A methionine on a β-strand, next to a valine, offered a greasy foothold among the acids and tyrosines of this site. The target was the DUF6908 domain-containing protein from Holdemanella biformis, and the binder was a 67-residue minibinder. Every structure and binding effect described here was computed rather than measured.

Target sequence: MESMKRENYDLLESIAKPVLDDKAYYMQLSSAGMMDLNVEKVMDDSYAISHYGTLNGDAMADPDVEIKVDLIHRTITPVAYQNDYVGMYQRNDSDEVEIELNEFINEWLKGIKNSQYKVTRILTDENEFNISDNPKELLRFCRENGIGHLAAKQKNVSRNER

Starting binder: MSKPVTLEEVRKAIRRLQEPGTAQSVERIRRALDEAAARVGPDDPEVIELAEEFARVAAEVLRRAGR

The two are predicted to dock like this:
């Protein structure tokens, strides 16, 4: 259990280090044909990792997972899981649920790493970096903050299709 | 870290909620505000100000989410 919490921290750090380091409060990562991944710092020790779809104009979590992060011990503890498509809402209220949520997060983040996700948006308290608006600044931010391997590369034709 | 949620932390979270904000983030921040308000006192002027700001921001976030 505890080793998986540390592994999950390492997995999240590999895709969202600036959010863990408090250099950003939000990141969006995208991959062709996949749902966008959102990583949000909500409160000082509370974060959310999510995919969102749309059903009849409503934003639909698929899923939205709340975690607590311990920066000193480098661990992630799951807090809550929500999937709006299937109506599943689960808080971490037992050792069995925690094990299941840790395993879900582990498989999910491994899948993200293997799916060629690239950073498309970053929000800080002072700035917004967006692949469509300021791609050079987004690239520089990624390189300076330990996620240069996730820098998105897009043709200008793709910008026109947005 | 088991430190109590502060009003400054809640204020920062409310500002950040304006974008990209989700219905779930609204609920998470509501819980944090309630905890801080209970500790500080519901009649504290800063608590009242934050509750009003939260209500305005939350309504806009929920409108965008189709809620």
């Amino acid at each position: 259990m505890e080793s998986m919490k540390r592994e999950n921290y390492d997995l999240l750090e590999s895709i969202a280090k600036p959010v863990l380091d408090d250099k950003a409060y939000y990141m969006q990562l995208s991959s062709a044909g996949m749902m966008d991944l959102n990583v949000e710092k909500v409160m000082d020790d509370s974060y959310a990792i999510s995919h969102y779809g749309t059903l009849n104009g409503d934003a639909m979590a698929d899923p939205d997972v709340e975690i607590k992060v311990d920066l000193i011990h480098r661990t992630i503890t799951p807090v809550a899981y929500q999937n709006d498509y299937v109506g599943m809402y689960q808080r971490n209220d037992s050792d069995e649920v925690e094990i299941e949520l840790n395993e879900f997060i582990n498989e999910w983040l491994k899948g993200i790493k293997n799916s060629q996700y690239k950073v498309t948006r970053i929000l800080t308290d002072e700035n917004e970096f967006n692949i469509s608006d300021n791609p050079k600044e987004l690239l520089r931010f990624c390189r300076e903050n330990g996620i240069g391997h996730l820098a998105a590369k897009q043709k200008n034709v793709s910008r026109n299709e947005r | 870290m088991s430190k109590p949620v502060t009003l400054e932390e809640v204020r920062k979270a409310i500002r950040r909620l304006q974008e990209p904000g989700t219905a779930q983030s609204v609920e998470r921040i509501r819980r944090a505000l309630d905890e801080a308000a209970a500790r500080v006192g519901p009649d504290d002027p800063e608590v009242i100000e934050l509750a009003e700001e939260f209500a305005r921001v939350a309504a806009e976030v929920l409108r965008r989410a189709g809620r």

Each mutant was built on the best design so far, the incumbent, and compared with it.

E9V/A13L had a strongly negative predicted effect. On the binder's first helix, Glu9 and Ala13 had both rested against the target's Met43, and Glu9 had hydrogen-bonded to the backbone of Asp44. The mutant could not be placed reliably on the target, so contacts could not explain the result.

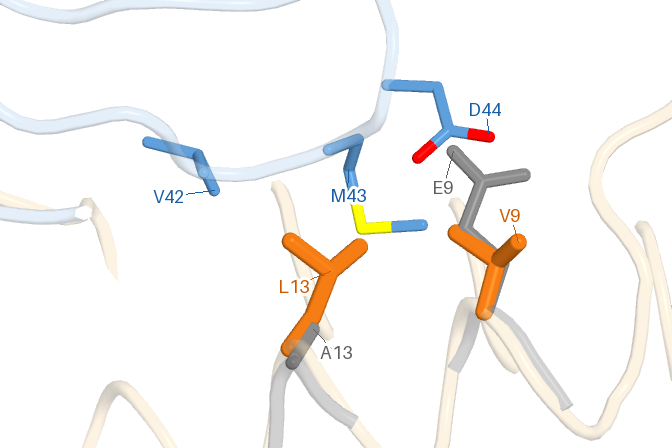
E9V/A13L laid onto the earlier pose near target Val42, Met43 and Asp44, with old side chains gray, new ones orange and target residues blue. Here and below, any dashes link polar atoms that lie close in one sampled model; the discussion ignores those that don't recur across predictions.

A13R/I29L was heavily disfavored by the calculation. Arg13 kept the Met43 contact and reached the target's Val42, hydrogen-bonding to its backbone. On helix 2, however, Leu29 lost the hold that Ile29 had on Val42, and binder Thr22 left target Tyr52. Either mutation may have unseated the binder.

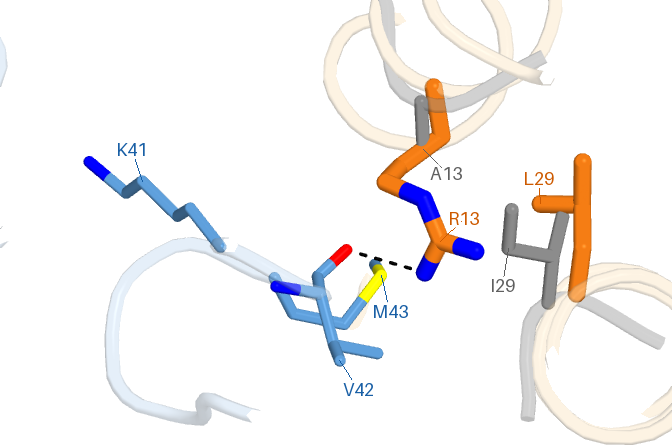
A13R/I29L beside target Lys41, Val42 and Met43.

For R16H, the predicted effect was negative. Arg16, on helix 1, had formed salt bridges with the target's Asp22 and Asp125 while lying against Tyr25. Histidine kept the tyrosine contact but managed only a hydrogen bond to Asp125. A shorter, mostly neutral side chain probably served these acidic loops less well.

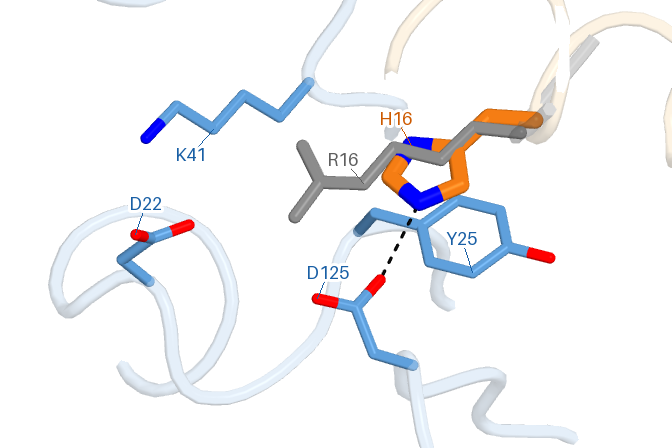
R16H with target Asp22, Tyr25 and Asp125.

The calculation favored E9S/P20F, which became the incumbent. In the loop after helix 1, Pro20 had touched only the target's Tyr26, whereas Phe20 also covered Asn38 and Glu40. Ser9 only grazed Met43 and Asp44, but it removed a negative charge from beside that aspartate. Broader packing and less repulsion could both have helped, even though binder Glu19 lost its backbone hydrogen bond to Tyr25 and its salt bridge to Arg121.

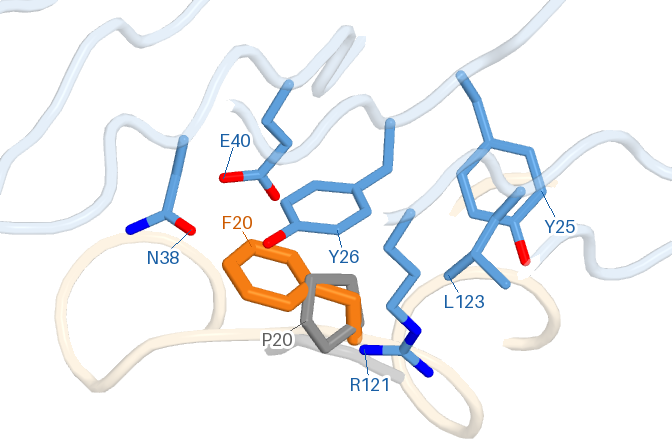
P20F among target Tyr26, Asn38 and Glu40.

S9N made essentially no predicted difference, so serine stayed. Asparagine restored a proper contact with the target's Met43, which suggested that touching the methionine from this position mattered little.

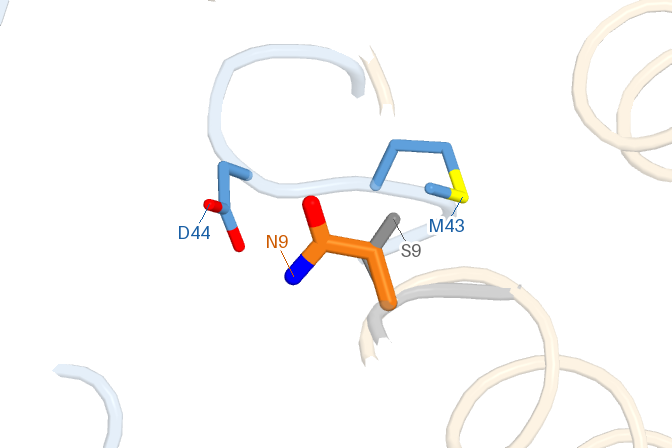
S9N next to target Met43 and Asp44.

Q24N had a positive predicted effect and was carried forward. On helix 2, Gln24 had touched the target's Asp64 and Gln82 but hydrogen-bonded only to Gln82. Asparagine, one methylene shorter, bonded to both, presumably because its amide sat better between them. Binder Arg28 also shifted, trading its salt bridge with Asp64 for one with Asp45 and settling against Met43 and Ser46.

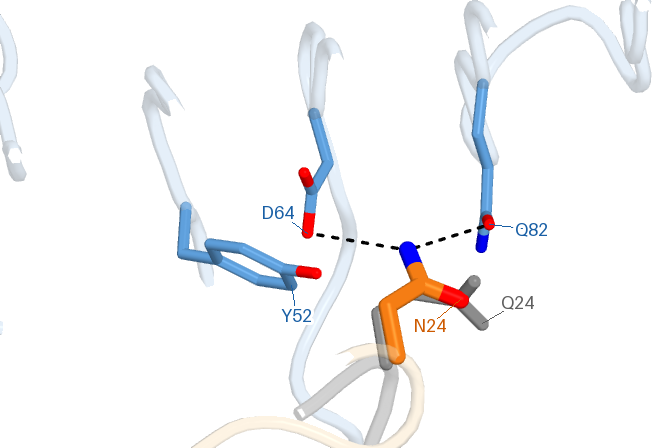
Q24N with target Tyr52, Asp64 and Gln82.

N24W/I29V was disfavored by the calculation. Tryptophan lay across the target's Asp64, Gln82 and Tyr89 but made neither of asparagine's hydrogen bonds, while the smaller Val29 scarcely reached Val42. Lost polar pairing and looser packing were both plausible costs.

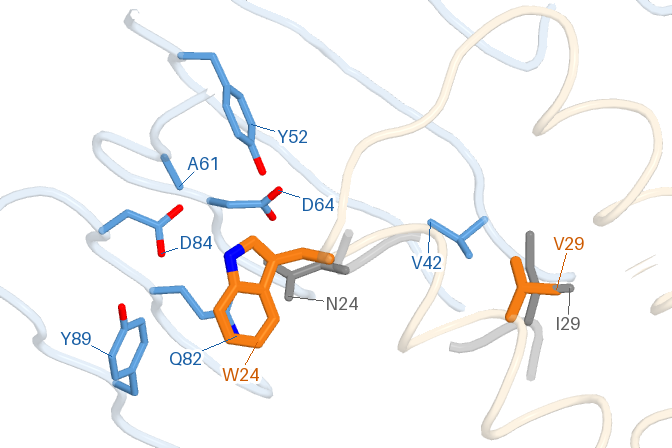
N24W/I29V near target Val42, Asp64, Gln82 and Tyr89.

With A13K/F20I, the predicted effect was sharply negative. A long, charged side chain replaced the alanine against target Met43, and a branched one replaced the ring over Tyr26. No trustworthy binding mode emerged, and the two mutations could not be judged separately.

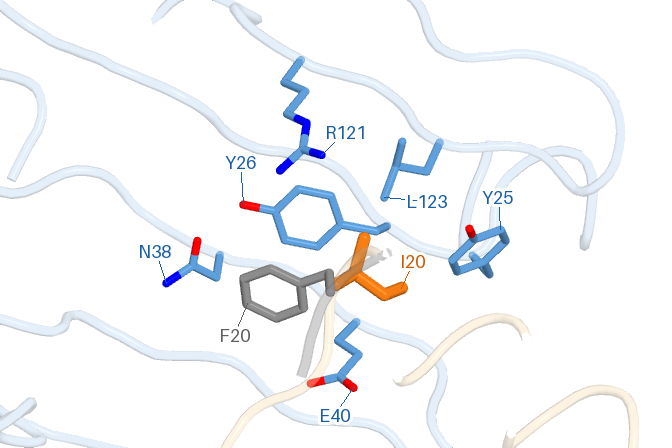
F20I overlaid on the earlier pose by target Tyr26, Asn38 and Glu40.

I29Y was strongly disfavored by the calculation. Isoleucine had simply leaned on the target's Val42. Tyrosine added contact with Met43 and hydrogen bonds to the backbone of Lys41 and Val42, while neighboring Arg28 lost Met43 and Asp45. Despite the new bonds, the ring may have been too bulky for helix 2 to sit well against the strand.

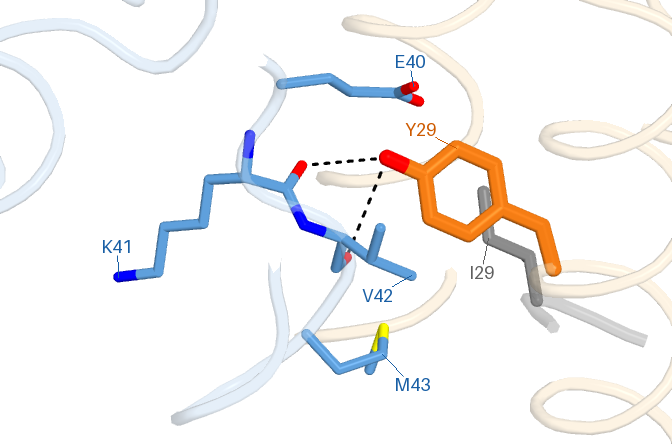
I29Y against target Lys41, Val42 and Met43.

The predicted effect of A65E/G66R was negative. At the end of helix 3, Glu65 kept alanine's backbone-to-backbone hydrogen bond with the target's Ala59 and added some packing there. Arg66, like the glycine before it, only brushed Gly57 and Asp58. These local contacts did not explain the decline, although binder Arg28 moved from Asp45 back to Asp64.

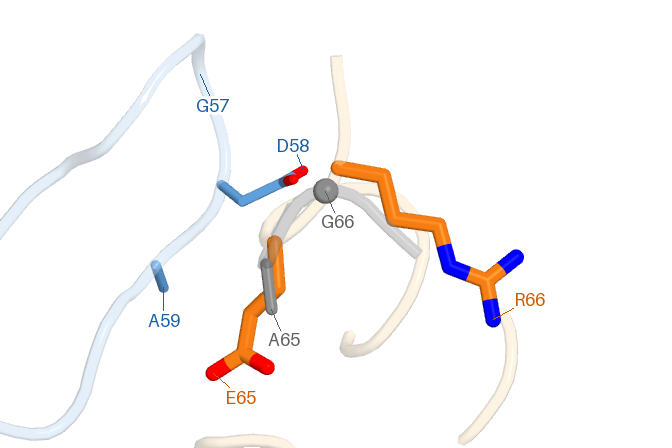
A65E/G66R alongside target Gly57, Asp58 and Ala59.

R28I came out about neutral in the calculation and was not kept. Arginine had touched the target's Val42, Met43 and Ser46 and formed salt bridges with Asp45 and Glu66. Isoleucine merely sat against Val42 and Glu66, and binder Asn24 lost its bond to Gln82. Nonpolar contact apparently sufficed here, perhaps because exposed salt bridges gain little over interactions with water.

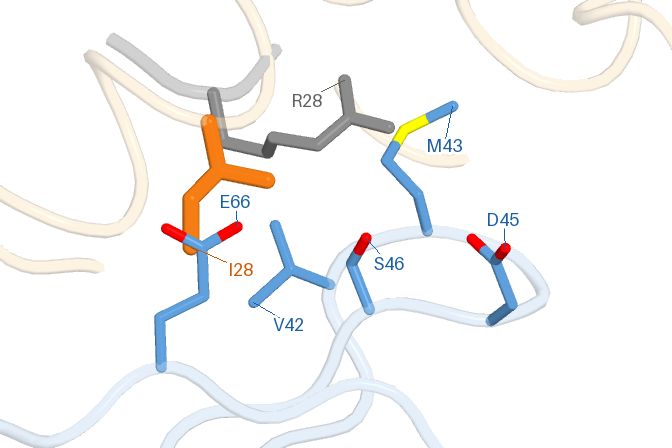
R28I among target Val42, Met43, Asp45, Ser46 and Glu66.

F20L had a large negative predicted effect. Leucine still met the target's Tyr26 and Glu40 but no longer reached Asn38, and binder Arg28 again left Met43 and Asp45. This single mutation showed that hydrophobicity alone was not enough at position 20, where the broad, flat ring probably fitted the sheet better.

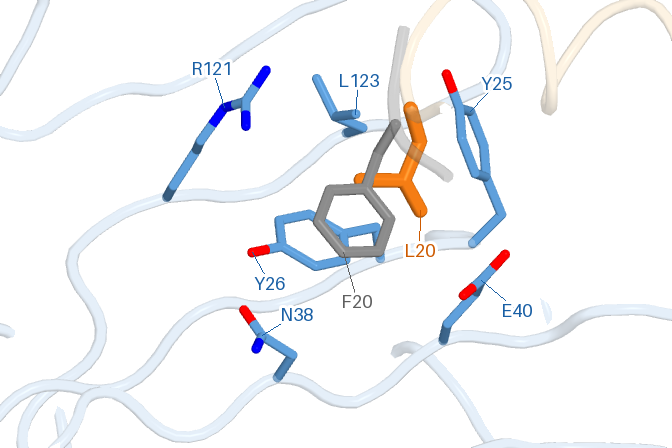
F20L with target Tyr26, Asn38 and Glu40.

The calculation weighed heavily against E19K/T22D, which it could not dock convincingly. In the incumbent, Glu19 sat near the target's like-charged Glu128, and the loop residue Thr22 rested on Tyr52. Lysine might have eased that repulsion, but aspartate could have been costly beside a tyrosine on an acidic surface. Neither was tested alone.

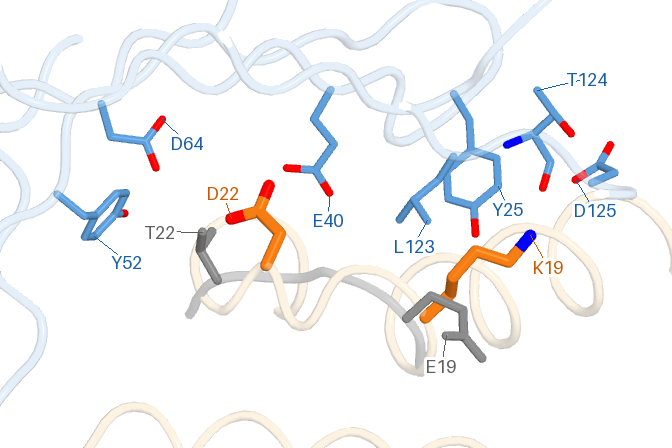
E19K/T22D placed on the earlier pose near target Tyr25, Glu40, Tyr52 and Asp64.

For R16I/G66I, the predicted effect was severely negative, with no dependable model of the complex. Isoleucine could not reproduce Arg16's salt bridge to the target's Asp125, whereas Gly66 had made hardly any contact. That made position 16 the likelier cause, though replacing a flexible glycine could also have hurt.

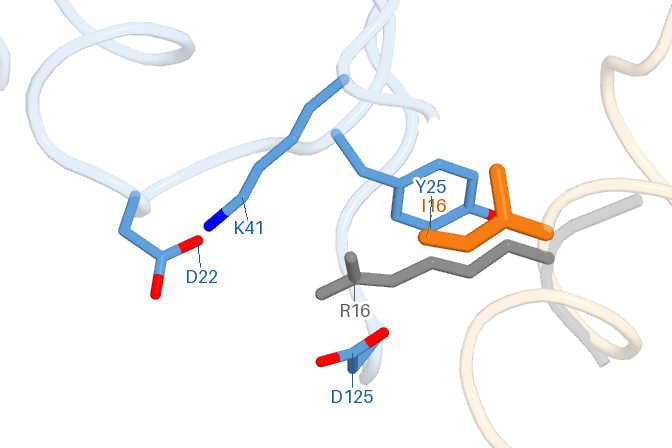
R16I superimposed on the earlier pose beside target Asp22, Tyr25 and Asp125.

F20E/N24D was also strongly disfavored, and its placement on the target remained uncertain. In the incumbent's arrangement, Glu20 would have faced the target's Glu40 and Asp24 its Asp64. Charge repulsion was a reasonable explanation, along with losing the aromatic ring and asparagine's hydrogen-bond donor.

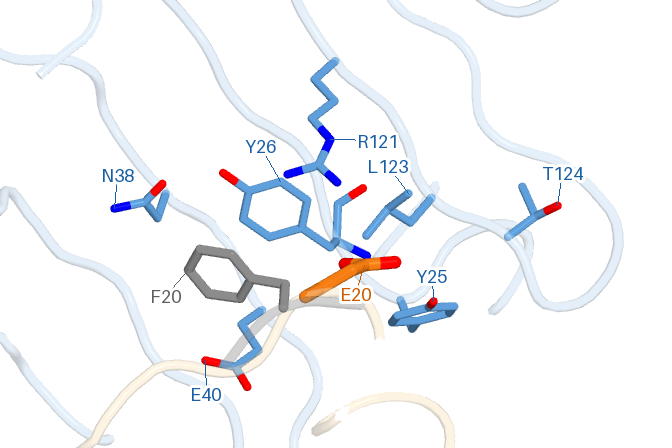
F20E set onto the earlier pose near target Tyr26, Asn38 and Glu40.

R16H/A65E gave a negative predicted effect. His16 again stayed against the target's Tyr25 and replaced the Asp125 salt bridge with a hydrogen bond, while Glu65 kept its backbone bond to Ala59 and leaned on that residue. Binder Lys12 picked up a salt bridge to Asp125 without rescuing the mutant. The result agreed with the earlier cost of R16H alone.

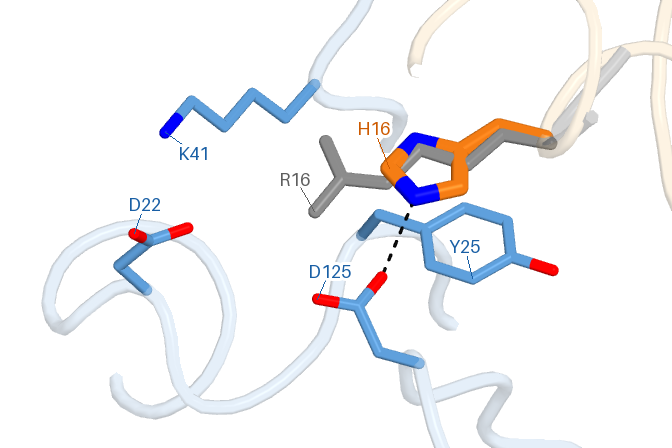
R16H near target Tyr25, Lys41 and Asp125.

The best design overall was the incumbent carrying E9S/P20F/Q24N. It had a confidently modelled interface and was predicted to bind far better than the starting design.

Final binder: MSKPVTLESVRKAIRRLQEFGTANSVERIRRALDEAAARVGPDDPEVIELAEEFARVAAEVLRRAGR

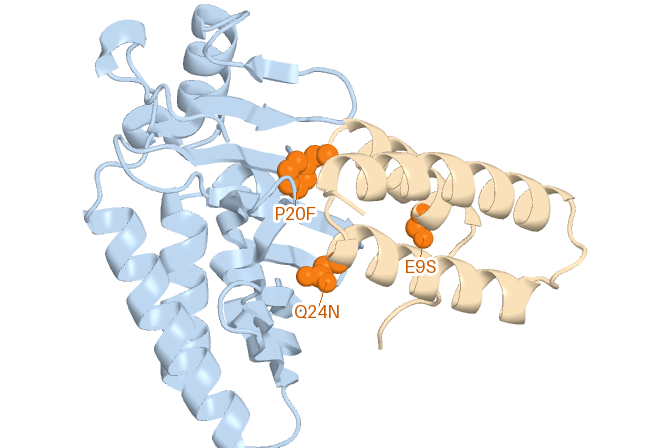
The final complex, with the target pale blue, the binder pale orange and the side chains that differ from the start shown as orange spheres.

For this target, the predictions favored phenylalanine at binder position 20 over the target's Tyr26, Asn38 and Glu40, a short amide at 24 between Asp64 and Gln82, arginine at 16 reaching Asp125, and isoleucine at 29 against Val42. Single mutations supported each of these choices. Alanine at 13 beside Met43 and threonine at 22 on Tyr52 looked worth keeping, although they were only changed together with other residues. Position 9 accepted serine or asparagine, and position 28 accepted arginine or isoleucine. The calculations argued against losing the ring at 20 or the charge at 16, against extra bulk facing Val42 and Met43, and, more tentatively, against new acids facing Glu40 and Asp64.